# Shaping a nanobody against a sigma 54 modulation protein

The target is the sigma 54 modulation protein / S30EA ribosomal protein from Planctomycetota.

Target sequence: MDWQIRGLNISLSKPLKKHTESKLIAPLRKFKNAVNKVVIRFQDADLANHHSEVSAKALVILSNGRVIEIEQTNRNYYDAINQLADRIKLNVSKNLNKQRDKQRRASTRRVGNLFKRRSSN

Starting nanobody: QVQLQESGGGLVQPGGSLRLSCAASGSIIEDYNIGWYRQPPGKQREWVATIFPPGLMAYADSVKGRFAISRDNAKNTVYLQMNDLKPEDTAVYYCNAKRGTIDSWGQGTQVTVSS

Predicted structure:
Amino acid sequence: MDWQIRGLNISLSKPLKKHTESKLIAPLRKFKNAVNKVVIRFQDADLANHHSEVSAKALVILSNGRVIEIEQTNRNYYDAINQLADRIKLNVSKNLNKQRDKQRRASTRRVGNLFKRRSSN
Amino acid sequence: QVQLQESGGGLVQPGGSLRLSCAASGSIIEDYNIGWYRQPPGKQREWVATIFPPGLMAYADSVKGRFAISRDNAKNTVYLQMNDLKPEDTAVYYCNAKRGTIDSWGQGTQVTVSS
């Protein structure tokens, strides 16, 4: 699983990088076979909303090429990351459960065919 | 609606190179996620590479280091440079463009790597 953490026109502090790695990247390692790349981008969010000072955006690329893109705004980067982490975990889990359900149906049909073709070991 | 046309496929020897082109019309593709997919004979379609705005690239593990995706915004075209080609790279290659609810596919181009 490749990953990167970037700041747009801001300098990322070492504590913020470590928090992002601990809160966001580390939990996704349990999905390492299904997640190809994770990109986290921080920026000031003054463009569209004067209430939100900062933005954290995640781009999660799955091994099948599907993409999860989530943007979370907040007053500070730590709260944005915490909320973003929860949303990413939910979306990745939903995507993987949907694919497991599809694979189970295909595998059940394939096992049935193998049983008919092959009486037993 | 964006329309996609692949070209550059053909027959190539192992170790050779090809460059696939995905020419887009009907929309400017600069803000699209443009992906390459391939379908080997008798197998399911599989992801190869994607280029994201403004230029982030991701590759399937099977092609990392051999393939390079790129975009030419002036020509509204995405390329897949394929180097060190192997028989297992034999497939129909499809271009895909995604933005929001838009999900458009090209017709495909055949790549055959003869052993």

No experiment stands behind these structures or binding outcomes; all are computed predictions.

## CDR2 and the target's hydrophobic strands

Q: In round 1, with each chain numbered sequentially, binder F52 rests against target L59, I61 and V67, binder L56 against target V39, and binder A58 against target I61. Which way does affinity move with F52Y+L56I+A58L?

A: Sharply downward, in the prediction, and no reliable binding arrangement emerges. An added hydroxyl and reshaped side chains may fit this hydrophobic patch poorly. The starting design remains the parent sequence, on which new mutations are made.

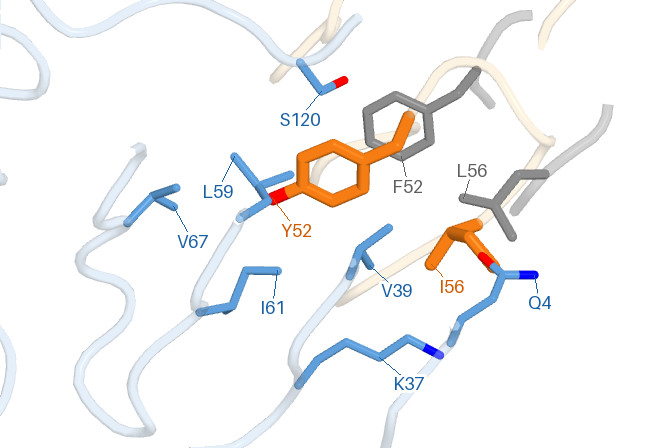
F52Y+L56I is shown near target V39, L59, I61 and V67, with old side chains gray, new ones orange and target residues blue. The close-ups each come from a single predicted structure, whose polar contacts are dashed; the text goes by what most predictions agree on, which may be fewer bonds.

Q: Round 2 changes the same three hydrophobic contacts. How does F52L+L56F+A58V affect the favourability of binding?

A: Predicted favourability drops steeply, and the binder cannot be placed with confidence. All three side chains remain hydrophobic, so shape probably matters too.

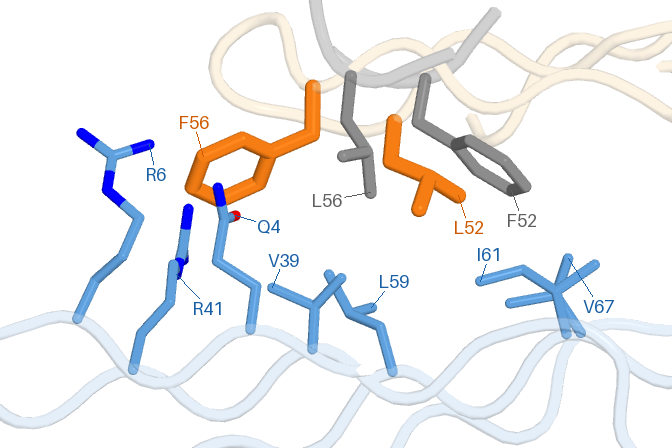
F52L+L56F is shown near target V39, L59, I61 and V67.

Q: In round 3, binder I28 has no lasting contact, F52 covers the hydrophobic patch, and the M57 backbone hydrogen-bonds to target K37. Does I28D+F52L+M57A bind more tightly than the parent sequence?

A: No, predicted binding is essentially unchanged, and the parent stays. Binder L52 still reaches target I61 and V67, while binder D28 makes no steady contact. Binder A57 keeps the hydrogen bond, plausibly because it needs only the main chain.

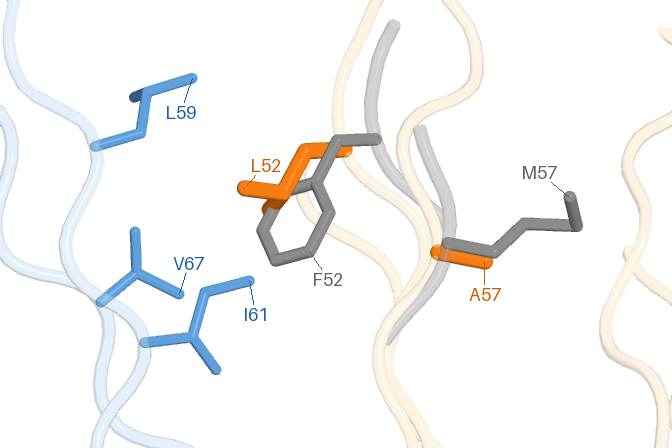
F52L+M57A appears with target L59, I61 and V67.

Q: Round 4 revisits the three hydrophobic contacts and adds binder Y59, whose backbone hydrogen-bonds to target N36. Does F52W+L56M+A58R+Y59N damage binding?

A: It does; predicted binding suffers badly, with no dependable pose. Bulky tryptophan, or a long, charged arginine replacing alanine, may crowd the patch.

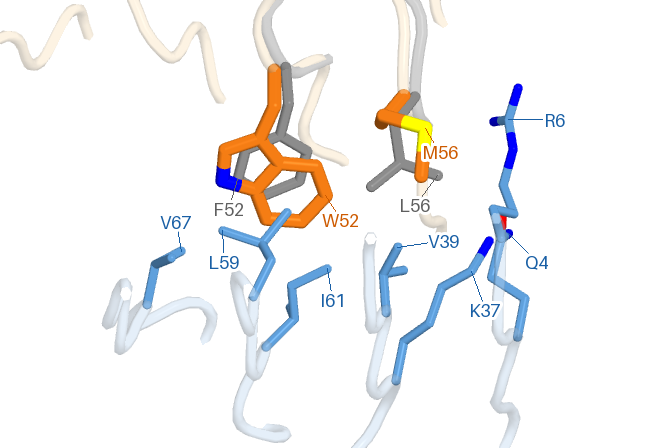
F52W+L56M is overlaid on the parent's pose near target V39, L59, I61 and V67.

## The rim of the hydrophobic patch

Q: In round 5, binder P54 has no steady partner, F52 and A58 sit on the patch, and M57 bonds to target K37. Where does affinity go with F52L+P54D+M57A+A58G?

A: Predicted affinity stays about level, so the parent is retained. Binder D54 forms a salt bridge with target R41, and binder L52 covers the patch. Binder A57 keeps its bond to target K37, which binder L56 now also touches. Binder G58 only grazes target N36 and I61, so lost packing may offset the gains.

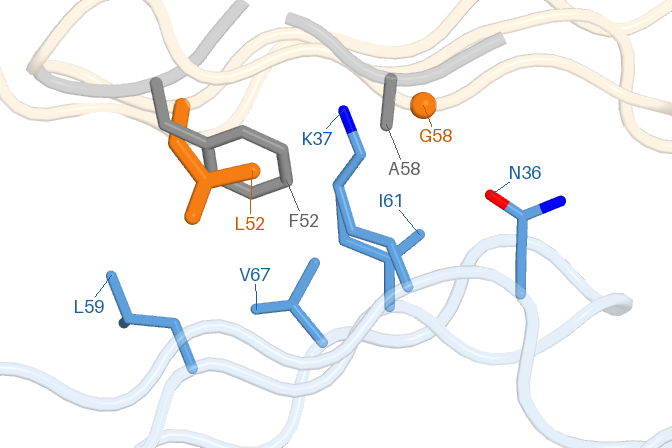
F52L+A58G is drawn with target N36, K37, L59, I61 and V67.

Q: In round 6, binder N33 and P54 lack steady contacts, while F52 lies on the patch. What does N33H+F52L+P54D do to the favourability of binding?

A: It goes up in the prediction, and this variant becomes the parent sequence. The pose shifts: binder H33 meets target V67, binder L52 touches target L59 and V67, and binder D54 pairs with the oppositely charged target R41. Round 5 shares two of these mutations without a gain, so adding H33 or retaining M57 and A58 in the binder may make the difference.

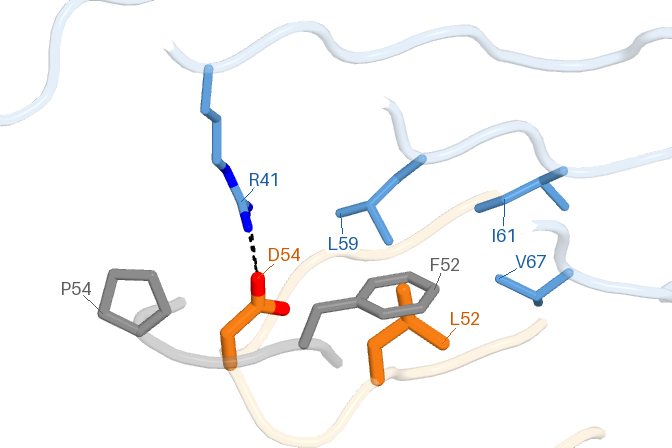
F52L+P54D is shown beside target R41, L59, I61 and V67.

## CDR2, CDR3 and the target's tail

Q: In round 7, binder T50 and D103 brush target G65 and N121, respectively, while binder M57 and Y59 supply backbone bonds. Does T50R+M57A+Y59E+D103L bind more tightly than the new parent?

A: No; modelled binding is far weaker. Yet both backbone bonds survive, binder R50 hydrogen-bonds to the backbone of target G65, and binder L103 meets target S119. These contacts do not explain the loss.

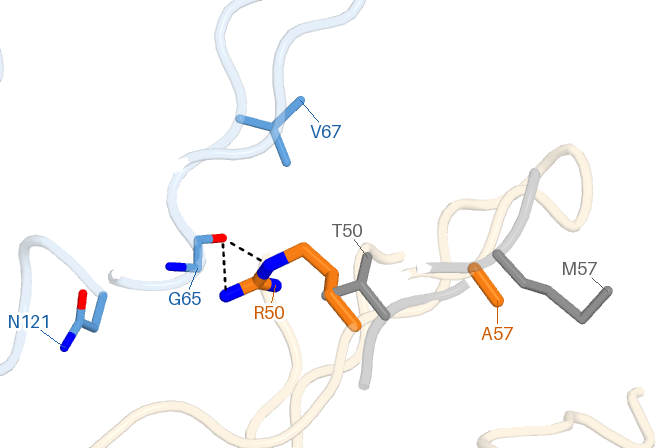
T50R+M57A appears with target G65, V67 and N121.

Q: In round 8, binder L52 touches target L59 and V67, binder L56 touches target V39 and L59, and binder K98 leans on target N121. Does L52M+L56F+K98T harm binding?

A: Yes, predicted binding suffers greatly, and the binder's placement becomes uncertain. Replacing both leucines may spoil the fit to the strands, though the CDR3 mutation could contribute.

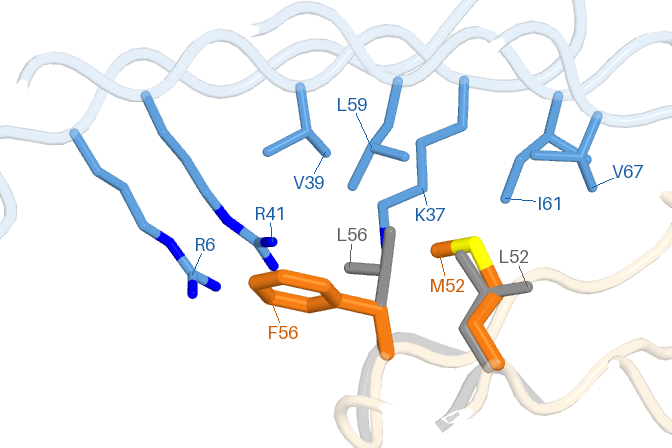
L52M+L56F is overlaid on the parent's pose near target V39, L59 and V67.

Q: In round 9, binder L56 lies on the patch, and M57 and Y59 bond to target K37 and N36. Which way does L56W+M57W+Y59T move affinity?

A: Far downward, as computed, leaving no trustworthy pose. Adjacent tryptophans may be too bulky for a segment whose backbone runs so close to the target.

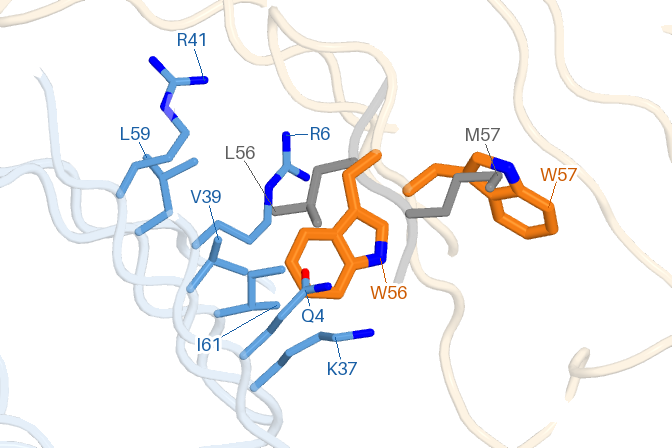
L56W+M57W is drawn with target K37, V39, R41 and L59.

Q: Round 10 involves binder D54, paired with target R41, along with binder L56 on the patch, Y59 at target N36 and binder K98 at target N121. How does D54N+L56F+Y59L+K98R affect favourability?

A: Predicted favourability goes down, and the pose shifts. Binder F56 touches target V39, and the backbone bond to target N36 holds, but binder N54 only skims target R41 and L59. Binder R98 lies against target R66. The lost salt bridge and these neighbouring positive charges are both plausible costs.

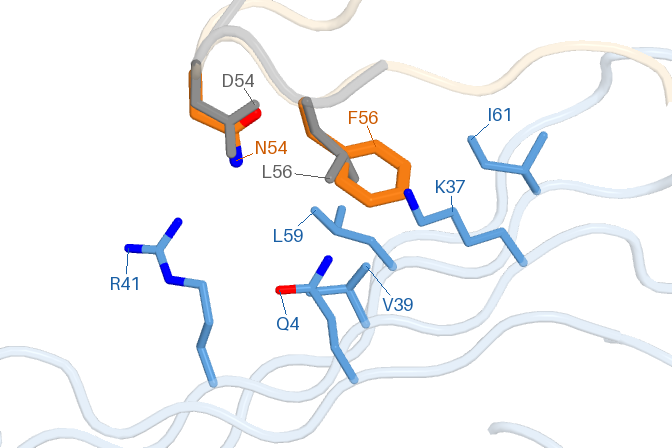
D54N+L56F is shown near target V39, R41 and L59.

Q: In round 11, binder T50 grazes target G65, binder A58 rests on target I61, and binder Y59 bonds to target N36. Does T50Y+A58V+Y59G bind more tightly than the parent?

A: No; binding is predicted to be much weaker, without a settled pose. The larger side chains may crowd the interface, while glycine may loosen the bonding backbone.

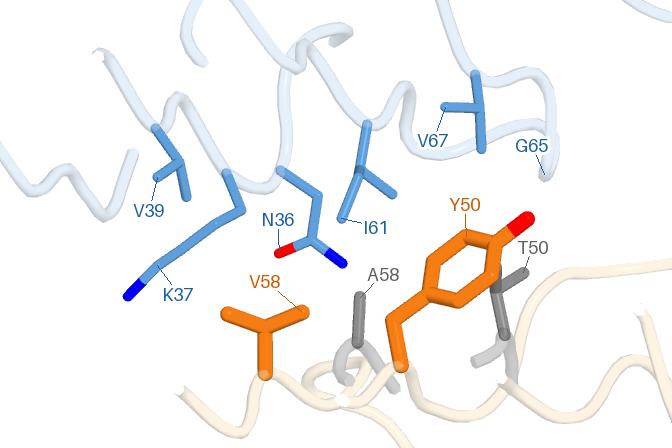
T50Y+A58V appears with target N36, I61, G65 and V67.

Q: In round 12, binder L52, L56 and A58 cover the patch, and D103 lightly touches target N121. Does L52W+L56I+A58P+D103N damage binding?

A: It does, severely, in the prediction, and no convincing complex emerges. Tryptophan's bulk or proline's backbone constraint at binder position 58 could disturb the fit.

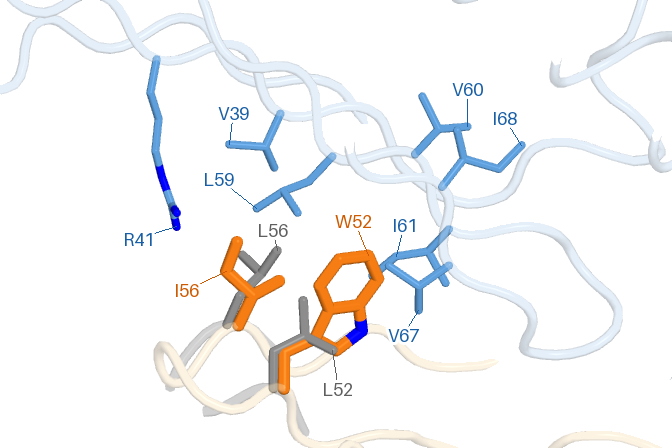
L52W+L56I is overlaid on the parent's pose near target V39, L59, I61 and V67.

Q: In round 13, binder A58, Y59 and K98 contact target I61, N36 and N121, respectively. Where does A58Y+Y59F+K98L take affinity?

A: Predicted affinity falls steeply, and the pose is unresolved. Tyrosine may not fit alanine's space, consistent with the other enlargements at binder position 58, though none is tested alone.

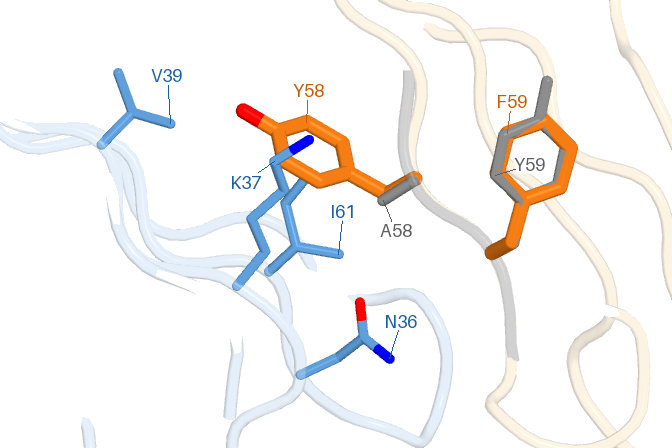
A58Y+Y59F is overlaid on the parent's pose near target N36, K37 and I61.

## Polar partners along the target's strands

Q: In round 14, binder L52 sits on the patch, D54 pairs with target R41, and binder D103 brushes target N121. How does favourability respond to L52K+D54E+D103S?

A: It goes far down in the model, with no reliable placement. Lysine brings charge to a hydrophobic site, and the longer glutamate may misalign the salt bridge.

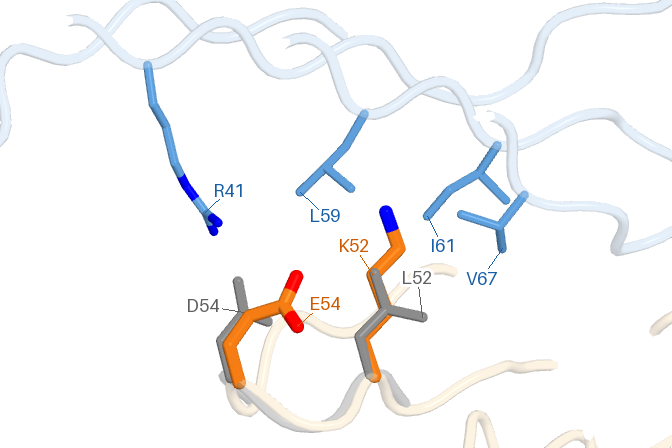
L52K+D54E is overlaid on the parent's pose near target R41, L59, I61 and V67.

Q: Round 15 changes binder L52 and L56 on the patch, the salt-bridging D54, and K98 beside target N121. Does L52F+D54F+L56K+K98E bind more tightly than the parent?

A: No; computed binding is far weaker, and the pose is uncertain. Removing an acid and adding lysine near target R41 may turn attraction into repulsion.

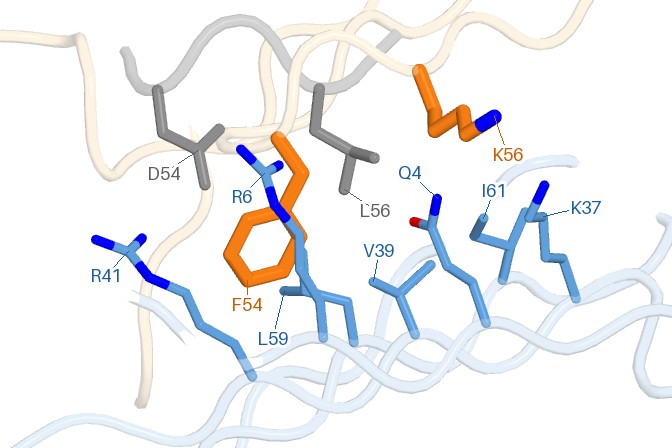
D54F+L56K is drawn with target R6, V39, R41 and L59.

Q: In round 16, binder A58 touches target I61, binder Y59 bonds to target N36, and binder D103 grazes target N121. Does A58S+Y59V+D103A hurt binding?

A: It does; predicted binding suffers heavily. In a shifted pose, binder S58 hydrogen-bonds to target N36 and touches target K37 and I61. Binder V59 keeps the backbone bond, and A103 has no lasting partner. The contacts offer no clear reason for so large a loss.

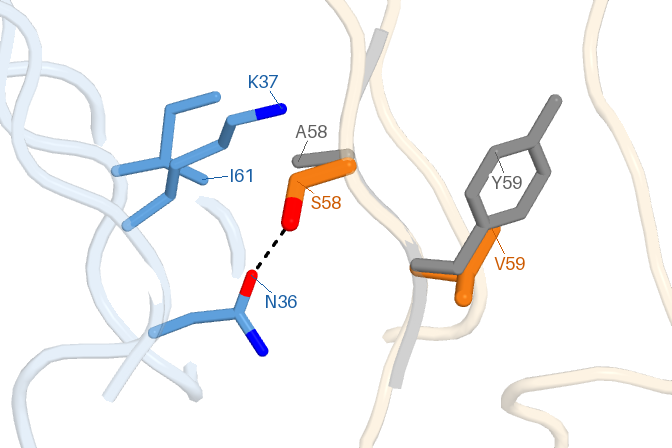
A58S+Y59V appears with target N36, K37 and I61.

Q: In round 17, the parent still dates from round 6. Binder E30 and P53 lack steady contacts, L56 touches target V39 and L59, and binder M57 bonds to target K37. Which way does affinity move with E30S+P53T+L56T+M57P?

A: Upward, in the prediction, and these mutations are kept. Binder T56 trades hydrophobic contact for a hydrogen bond to target R41. Binder P57 retains the backbone bond, while S30 and T53 have no steady partners. Binder H33 and Y37 gain hydrogen bonds to target E69 and the target G65 backbone, respectively. The new bonds and proline's stiffness may help, but no single mutation can be credited.

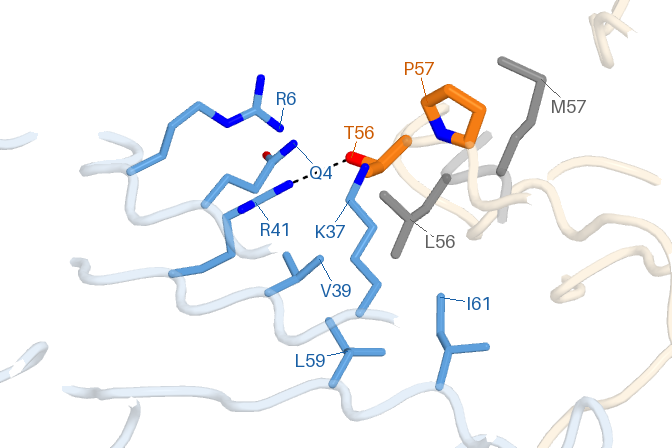
L56T+M57P is shown near target K37, V39, R41 and L59.

## The whole interface

The best design comes from round 17 and carries E30S+N33H+F52L+P53T+P54D+L56T+M57P. It is predicted to bind far better than the start, through a confidently modelled interface.

Final sequence: QVQLQESGGGLVQPGGSLRLSCAASGSIISDYHIGWYRQPPGKQREWVATILTDGTPAYADSVKGRFAISRDNAKNTVYLQMNDLKPEDTAVYYCNAKRGTIDSWGQGTQVTVSS

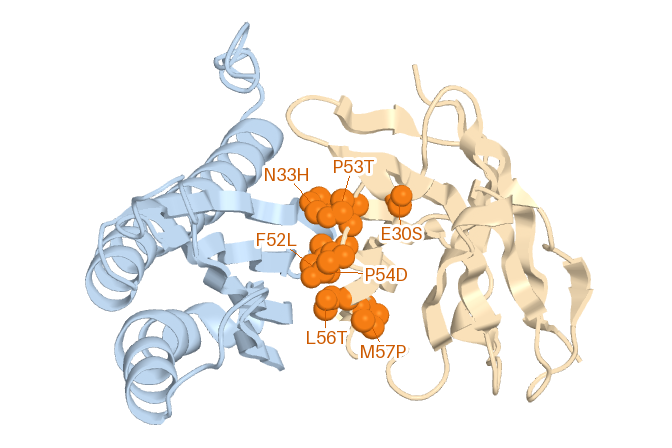
The final complex shows the target in pale blue and the binder in pale orange, with side chains that differ from the start as orange spheres.

The predictions favour a compact hydrophobic centre, with binder L52 on target L59, I61 and V67. Beside it, the unchanged binder W47 covers target N36, I61 and the target loop from S63 to G65.

Around that centre, they favour matched polar partners. Acidic binder D54 pairs with target R6 and R41, and small, polar binder T56 also bonds to target R41. Binder H33 meets target V67 and E69, binder Y37 bonds to target G65, and basic binder K64 pairs with target D2.

Binder P57 and Y59 hold target K37 and N36 through the main chain. Between them, the predictions favour a tiny side chain in binder A58, which now rests on target K37.

They argue against anything larger than alanine at binder position 58, aromatic bulk at 56, tryptophan or lysine at 52, and giving up aspartate at 54. Because the mutations always come in groups, each of these preferences is an inference.